# Changing a minibinder against a DUF4252 domain-containing protein

The target was a DUF4252 domain-containing protein from Flavobacteriales.

Target sequence: MKKLLCVFVLFAMTFNLQAQEPKTSEADQERKARTLELMGQKIEIDIDTSLFMEVTVNTYISESPRAVVMAMMVPDSYAVTKQRMNENTDPQFKISEKGETEMNGVNVLYMKGTSMAEGSTLDSEMYCMAIDDETCLMVIGMVEQNADAKYSEAIKKAINSVIKKK

Starting binder sequence: MSIFAIIAEIFELYKKAKKLTKEELEKELEKILDKIENSEDKTIIADKDETDYLGLKLEKIYKKIKKQ

Folding the sequences together gives this model.
């Protein structure tokens, strides 16, 4: 029972730390507010409205075949986004290709692969370009495998309309 | 949960909305939000704040569907 006395001393020290109010992170709240504002900004996109319907800001879907186009500005630098892409451990997204290329005169990060959702395999792609030193513009396209080629063509057109010199 | 998985869940909720009662649709939404909240996955393109935003977007889509 001599360890019980040492435990009481450690608890008293811990209790003193717990008696201090935990620091509230106003920086975390400001970051969250900045993220909400930035990711909610409307992005111009050339989307085929005969194939896709806007369901919320910057998000367009087709029900049959299953297809999605989404764009957003994220409060992450190009370098941070590149590092995250290289560290990808997402078990739900199987990467077939990733890297950097030039699109419409702009350097972009890209990833292509397949995603799984409720028994569907979706051919998925993401492109990211720098807006400034702290912000990227990201566009994502997803389409059910074996969908009519016009859906993949519409996704490509939409992505190219977003990825351009700003 | 990854950003691709969240986007796929948004699509599936929207697709199901026409075939579910309001109560069933609320149950499906809560399942998806629970997956997002309890996810320990790091995604290639989303941190916690970005994932939370996508969760809020999902709720807005639900509210639009519910008004139909």
């Amino acid at each position: 029972m001599k360890k019980l006395l040492c435990v009481f001393v450690l608890f008293a020290m811990t209790f003193n730390l717990q008696a201090q109010e935990p620091k509230t992170s106003e920086a975390d709240q400001e970051r969250k507010a900045r993220t909400l504002e930035l990711m909610g900004q409307k992005i111009e996109i050339d989307i085929d409205t005969s194939l896709f319907m806007e369901v919320t800001v910057n998000t367009y879907i087709s029900e049959s075949p299953r297809a999605v186009v989404m764009a957003m500005m994220v409060p992450d630098s190009y370098a941070v986004t590149k590092q995250r892409m290289n560290e990808n451990t997402d078990p739900q997204f199987k990467i077939s290709e990733k890297g950097e290329t030039e699109m419409n005169g702009v350097n972009v990060l890209y990833m292509k692969g397949t995603s799984m959702a409720e028994g569907s395999t979706l051919d998925s792609e993401m492109y990211c370009m720098a807006i400034d030193d702290e912000t990227c513009l990201m566009v994502i396209g997803m389409v059910e495998q074996n969908a009519d080629a016009k859906y993949s063509e519409a996704i490509k057109k939409a992505i190219n309309s977003v990825i351009k010199k700003k | 949960m990854s950003i691709f998985a969240i986007i796929a869940e948004i699509f599936e909720l929207y697709k199901k909305a026409k075939k579910l009662t309001k109560e069933e649709l609320e149950k499906e939404l809560e399942k998806i939000l629970d997956k997002i909240e309890n996810s320990e996955d790091k995604t290639i393109i989303a941190d916690k704040d970005e994932t939370d935003y996508l969760g809020l977007k999902l709720e807005k889509i639900y509210k639009k569907i519910k008004k139909q």

All structures and binding changes described here were predicted by computation, and none was observed experimentally.

## Tryptophan in place of Ile7, histidine in place of Lys18, glutamine in place of Ile44, tyrosine in place of Ile61

With these changes to the binder, computed binding went down sharply, and the starting design remained the incumbent. The candidate had no reliable pose, so only the old contacts offered clues. Binder Ile7 had nestled against the target's Val68, Met70, Ile140 and Met142, Ile44 against its Met85 and Met111, and Ile61 against its Val55. Binder Lys18 had formed a salt bridge with target Glu63. Bulky rings may have crowded these sites, but no single change could be blamed.

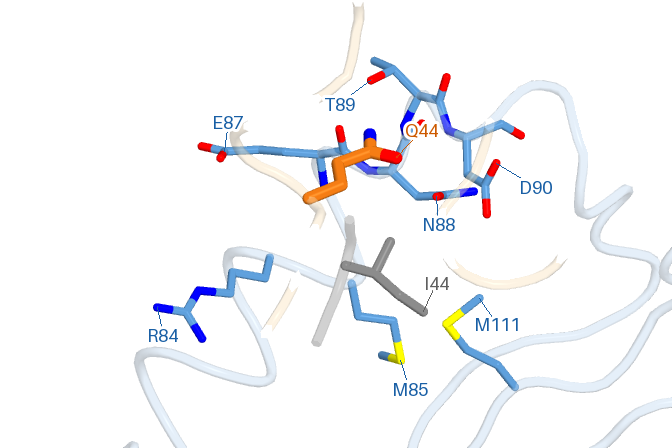
Glutamine in place of Ile44, overlaid on the earlier pose near target Arg84, Met85, Asn88 and Met111, with the old side chain gray, the new one orange and target residues blue. These views use one predicted model apiece and draw its polar contacts as dashes; the text counts only contacts that most of the models share.

## Serine in place of Thr43

Serine at this binder loop position came out ahead in the prediction and was carried forward. Both side chains only grazed target Arg84, and binder Lys64 lost a hydrogen bond to the backbone of target Val55. The contacts did not explain the gain.

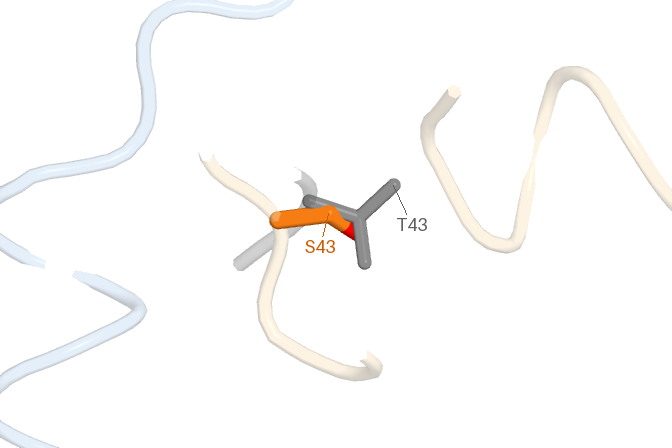
Serine in place of Thr43, with no target residue near enough to draw.

## Isoleucine in place of Ala5, glutamine in place of Glu12, threonine in place of Ser43, serine in place of Lys64

This candidate was far inferior by the score and was discarded. Binder Glu12 had paired with target Arg66, Lys64 had reached the target's Glu54 and Val55, and Ala5 had just brushed its Gln92. Glutamine removed a charge, serine shortened a long side chain, and threonine undid the previous gain. Without a trustworthy pose, their effects could not be separated.

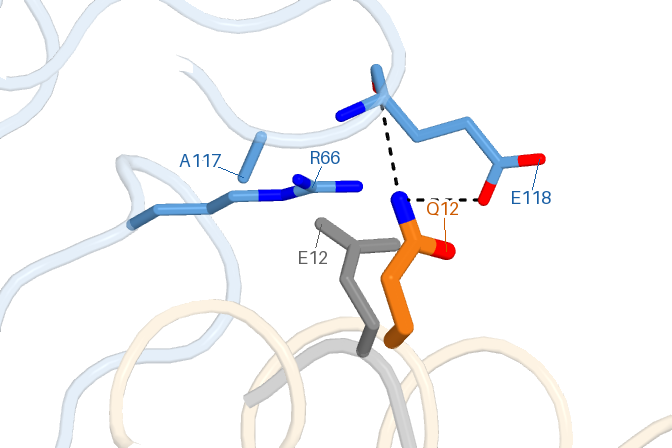
Glutamine in place of Glu12, beside target Arg66, Ala117 and Glu118.

## Glutamate in place of Lys60

The binder was predicted to bind more weakly after this charge reversal in its third helix. Lysine had scarcely met target Thr56, whereas glutamate formed a hydrogen bond with it. However, the pose shifted, and the binder's loop lost backbone hydrogen bonds to target Thr89 and Arg84. In this background, those losses may have outweighed the new bond.

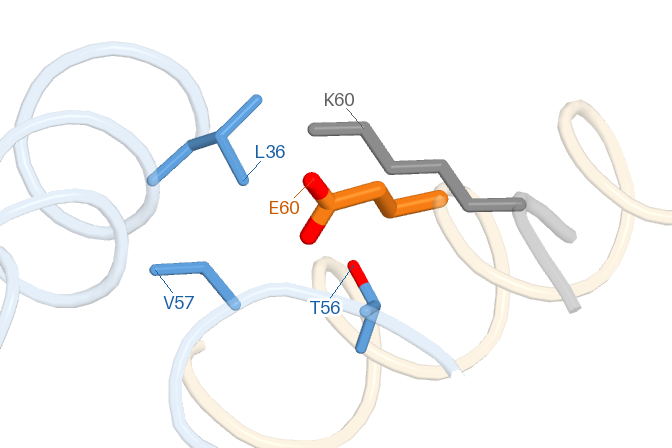
Glutamate in place of Lys60, near target Leu36, Thr56 and Val57.

## Aspartate in place of Glu12, serine in place of Glu50, tyrosine in place of Leu54, glutamate in place of Lys57

Computed binding went down, and no dependable pose emerged. In the incumbent, Lys57 lay along target Thr56 and Met70 and hydrogen-bonded to Thr59 and the Val57 backbone. Glutamate cannot donate such bonds. Serine gave up binder Glu50's salt bridge to target Arg84, aspartate shortened the partner of target Arg66, and tyrosine added bulk near target Met72. Any of these could have contributed.

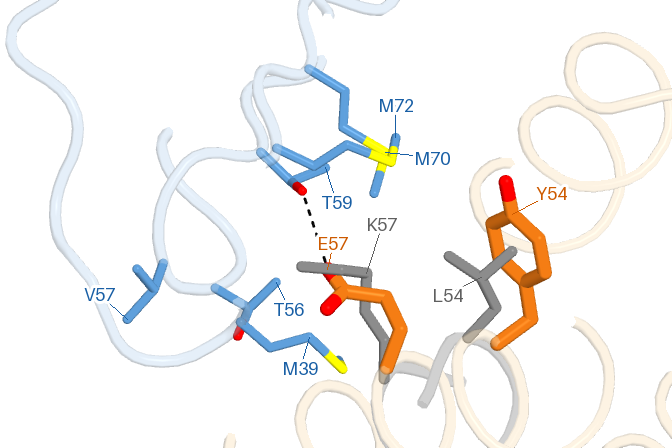
Glutamate in place of Lys57 and tyrosine in place of Leu54, near target Thr56, Val57, Thr59, Met70 and Met72.

## Glutamine in place of Lys15, glycine in place of Asp52, glutamate in place of Tyr53, methionine in place of Leu56

These changes came out far behind in the prediction, leaving the placement uncertain. Binder Tyr53 had covered target Leu36, Met39 and Gly40, a largely nonpolar surface ill suited to glutamate. Glycine removed Asp52's salt bridge to target Lys32 and tends to destabilize helices. Both were plausible causes. Binder Lys15 had merely sat near the like-charged target Arg66, and Leu56 had hardly reached target Leu36.

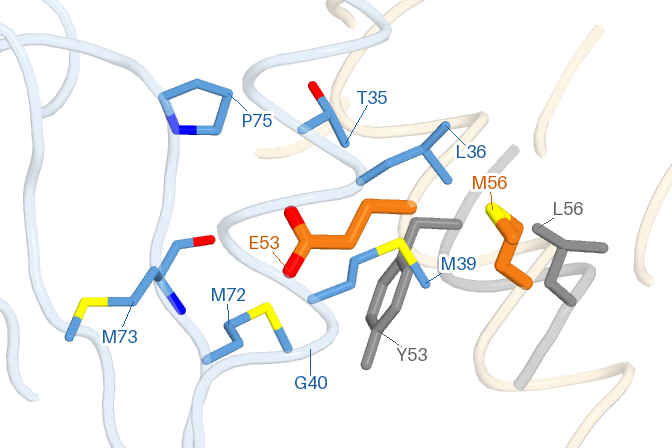
Glutamate in place of Tyr53 and methionine in place of Leu56, near target Thr35, Leu36, Met39 and Gly40.

## Arginine in place of Ala8, glycine in place of Ala46, alanine in place of Asp49, aspartate in place of Glu50

The candidate was inferior by the score. Binder Arg8 reached much farther than alanine, hydrogen-bonding to target Gln92, Ser115 and the Met116 backbone. Yet the shorter Asp50 lost steady contact, including the salt bridge to target Arg84. Binder Ala49 traded the target's Lys32 and Thr35 for Arg31 and Pro75, while Gly46 stayed peripheral. The new bonds apparently could not offset the losses.

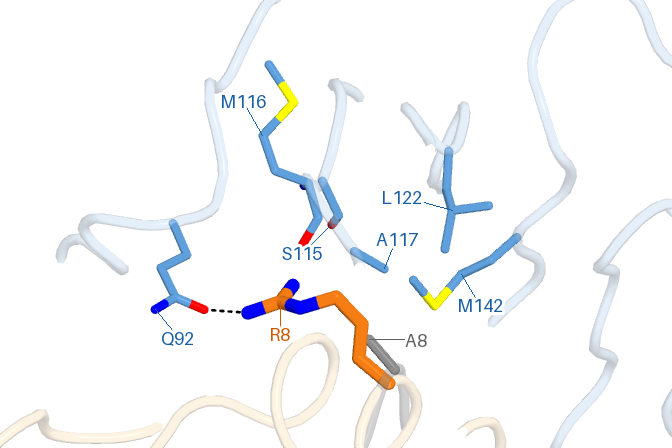
Arginine in place of Ala8, near target Gln92, Ser115, Met116 and Ala117.

## Valine in place of Glu50

With valine alone, computed binding went down. It kept contact with target Met39 and added Val74, but lost Pro75 and could not pair with Arg84. Binder Ile44 also lost its backbone hydrogen bond to that arginine. Together with the serine and aspartate candidates, this suggested that the position needed both charge and reach, despite the nearby negative charge of target Asp76.

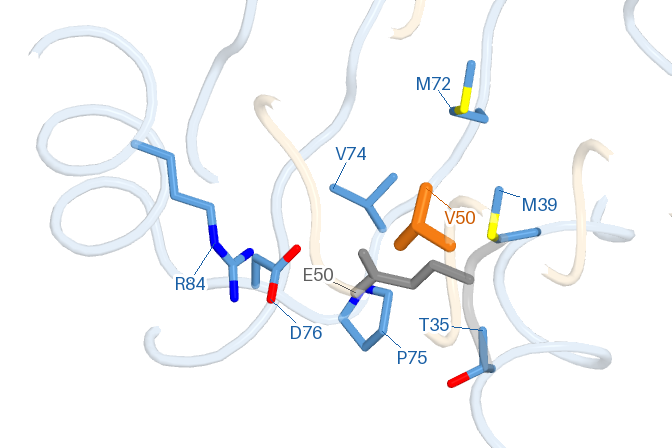
Valine in place of Glu50, among target Met39, Val74, Pro75, Asp76 and Arg84.

## Alanine in place of Ile3

This trim to the binder's first helix was predicted to weaken binding. Isoleucine had rested on target Met72, whereas alanine only skimmed target Ile140, and binder Ile44 lost contacts with target Arg84. A lone methyl group probably left too much hydrophobic surface uncovered.

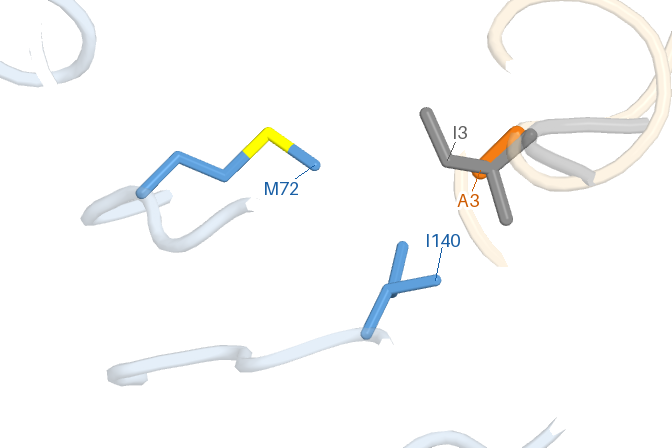
Alanine in place of Ile3, beside target Met72 and Ile140.

## Arginine in place of Lys15, asparagine in place of Asp41, proline in place of Ile44, isoleucine in place of Glu59

This candidate was superior by the score and became the incumbent, with all four changes retained. Binder Arg15 lay against target Glu63 and Arg66, though the like charge remained. Asn41 lost contact with target Asp90, ending a potentially repulsive pairing. Pro44 gave up most of isoleucine's contacts, but neighboring Ile45 took over the backbone hydrogen bond to target Arg84 and the packing against Met85. Binder position 59 had no lasting contact either way. Charge relief and loop rearrangement may have helped, but neither was isolated.

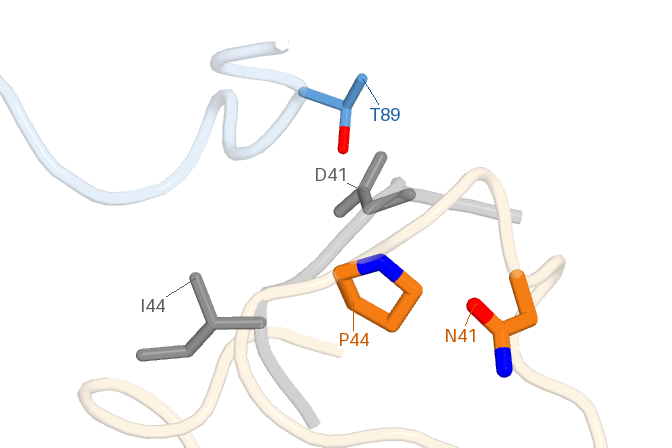
Proline in place of Ile44 and asparagine in place of Asp41 near target Thr89, with the old binder overlaid on the new pose.

## Asparagine in place of Asp49

Computed binding was essentially unchanged, so the incumbent stayed. The similarly shaped asparagine leaned on target Lys32 and Thr35 as aspartate had, although binder Asp52 lost its salt bridge to that lysine. A charge at position 49 seemed dispensable.

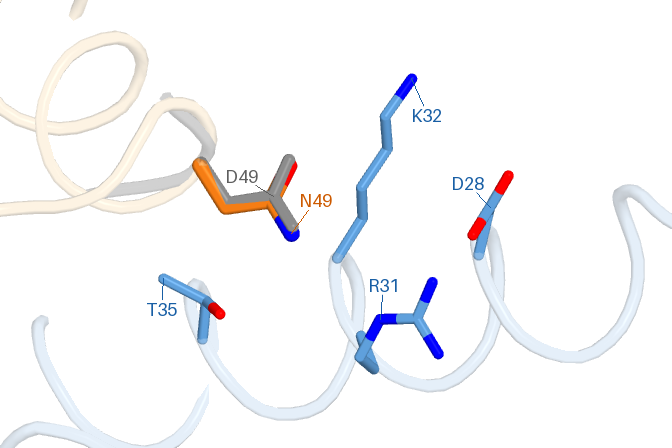
Asparagine in place of Asp49, near target Asp28, Arg31, Lys32 and Thr35.

## Glutamine in place of Ala8

Glutamine came out about level in the prediction and was not kept. Where alanine had made only glancing contact, it fitted against target Ala117, Leu122 and Met142 and hydrogen-bonded to the Ala117 backbone. Binder Glu12 meanwhile lost touch with that target alanine. There was room here, but filling it brought no clear benefit.

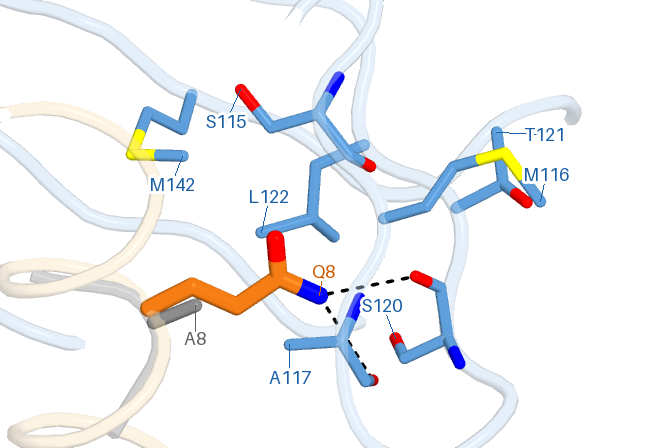
Glutamine in place of Ala8, near target Ala117, Leu122 and Met142.

## Valine in place of Lys18

The valine candidate was predicted to bind more weakly. Lysine had extended from the binder's first helix to pair with target Glu63, while the short, uncharged valine found no stable partner. The lost salt bridge was the likely cause.

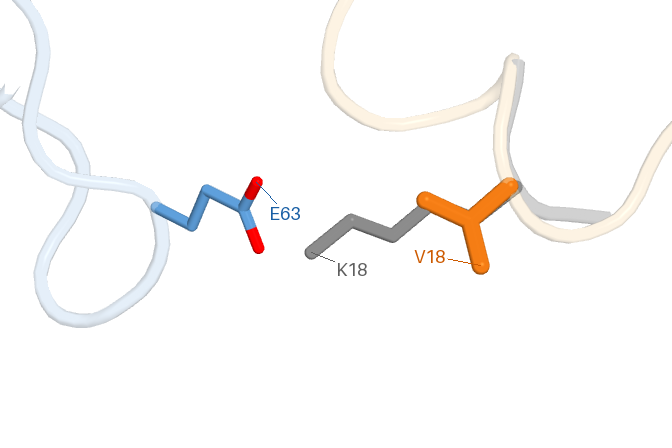
Valine in place of Lys18, opposite target Glu63.

## Phenylalanine in place of Arg15, threonine in place of Ser43, valine in place of Ile45, arginine in place of Lys60

This set came out behind in the prediction. Binder Phe15 settled against target Ile61, Arg66 and Val68, and Arg60 reached target Met39, but the pose moved. Binder Thr43 lost serine's hydrogen bond to target Glu87, and Val45 abandoned isoleucine's seat among target Met85, Met111, Met126 and Met138. Binder Ile3 also left target Met72 and Ile140. Detachment of the loop was a plausible explanation, though no one change could be assigned the loss.

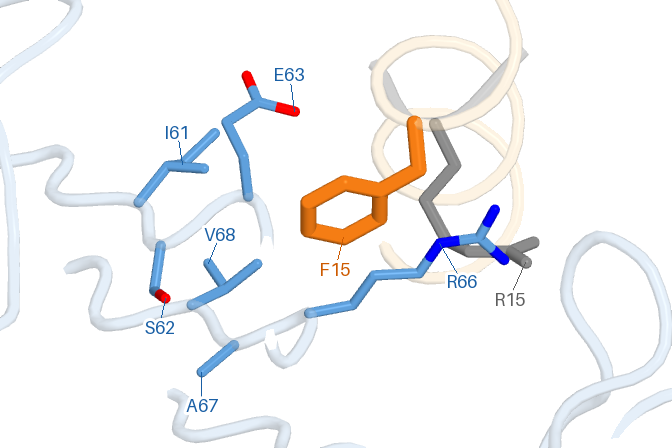
Phenylalanine in place of Arg15 near target Ile61, Glu63, Arg66 and Val68, with the old binder overlaid on the new pose.

## Leucine in place of Phe4, leucine in place of Phe11, aspartate in place of Glu12, alanine in place of Lys60

The candidate roughly tied the incumbent by the score and was set aside. Binder Leu4 kept target Phe93 and Ile140 and gained Met142, while losing Met111, Ser124 and Met126. Leu11 preserved phenylalanine's contacts, including target Ile61, Val68 and Leu122. Asp12 retained the salt bridge to target Arg66 while withdrawing from Glu118, and Ala60 remained marginal. Aromatic rings seemed optional, although opposing effects could have canceled.

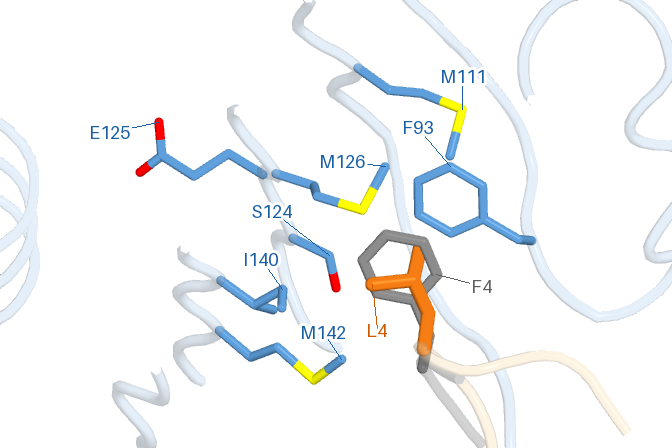
Leucine in place of Phe4, among target Phe93, Met126, Ile140 and Met142.

## Methionine in place of Glu12

Computed binding went up substantially, and this candidate became the incumbent. Glutamate had paired with target Arg66 but also pressed against the like-charged Glu118. Methionine lay against Glu118 without that repulsion. The salt bridge disappeared, as did binder Lys16's bridge to target Glu118, while binder Ile10 gained contact with target Ile61. A neutral, flexible, hydrophobic side chain probably suited this spot better. Neutral glutamine had appeared only among other changes, so whether removing the charge was enough remained unknown.

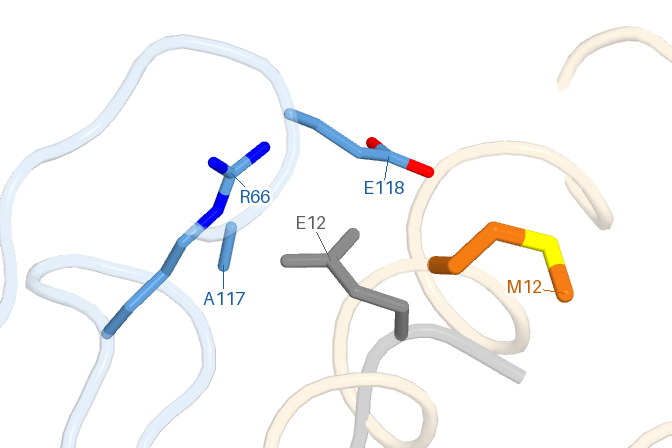
Methionine in place of Glu12, beside target Arg66, Ala117 and Glu118.

## Glutamate in place of Lys60

On this incumbent, glutamate left computed binding about the same and was not adopted. It again hydrogen-bonded to target Thr56, which lysine had only brushed, while binder Phe11 lost contact with target Leu122. The earlier penalty did not recur, suggesting that it depended on the surrounding design. In neither case did the extra bond bring a predicted gain.

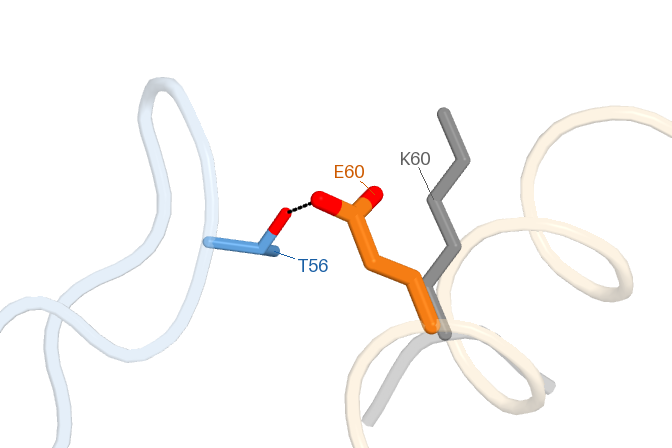
Glutamate in place of Lys60, beside target Thr56.

## The final design

The best design was the candidate that introduced Met12, which also carried Arg15, Asn41, Ser43, Pro44 and Ile59. It had a confidently modelled interface and was predicted to bind far more tightly than the start.

Final binder sequence: MSIFAIIAEIFMLYRKAKKLTKEELEKELEKILDKIENSENKSPIADKDETDYLGLKLIKIYKKIKKQ

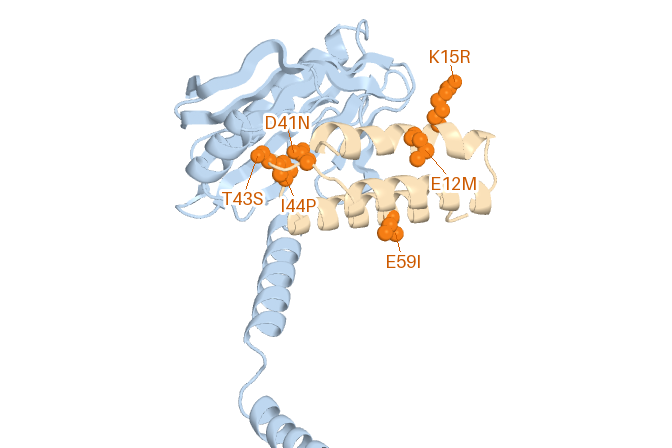
The final complex, with the target pale blue, the binder pale orange and side chains that differ from the start as orange spheres.

## What this target wants from a binder

The predictions favored hydrophobic side chains along the binder's first helix. Ile3, Phe4, Ile7, Phe11 and Tyr14 covered a surface including target Val55, Ile61, Val68, Met70, Phe93, Ile140 and Met142. Leucines were tolerated together at positions 4 and 11, but alanine at position 3 was disfavored. The clearest gain came from methionine at position 12, beside target Glu118.

Elsewhere, the favored designs kept binder Ser43, seated Ile45 among target Met85, Met111 and Met126, and laid Tyr53 over target Leu36 and Met39. Binder Lys57 donated hydrogen bonds around target Thr56 to Thr59. Support for Ile45, Tyr53 and Lys57 came only from contacts and grouped changes. Single changes supported two long, charged side chains: binder Lys18 facing target Glu63, and binder Glu50 facing target Arg84.

The predictions argued against removing those two salt bridges, placing glutamate against target Glu118, or dislodging the binder's loop. They gave no reason to chase extra hydrogen bonds at binder positions 8 and 60.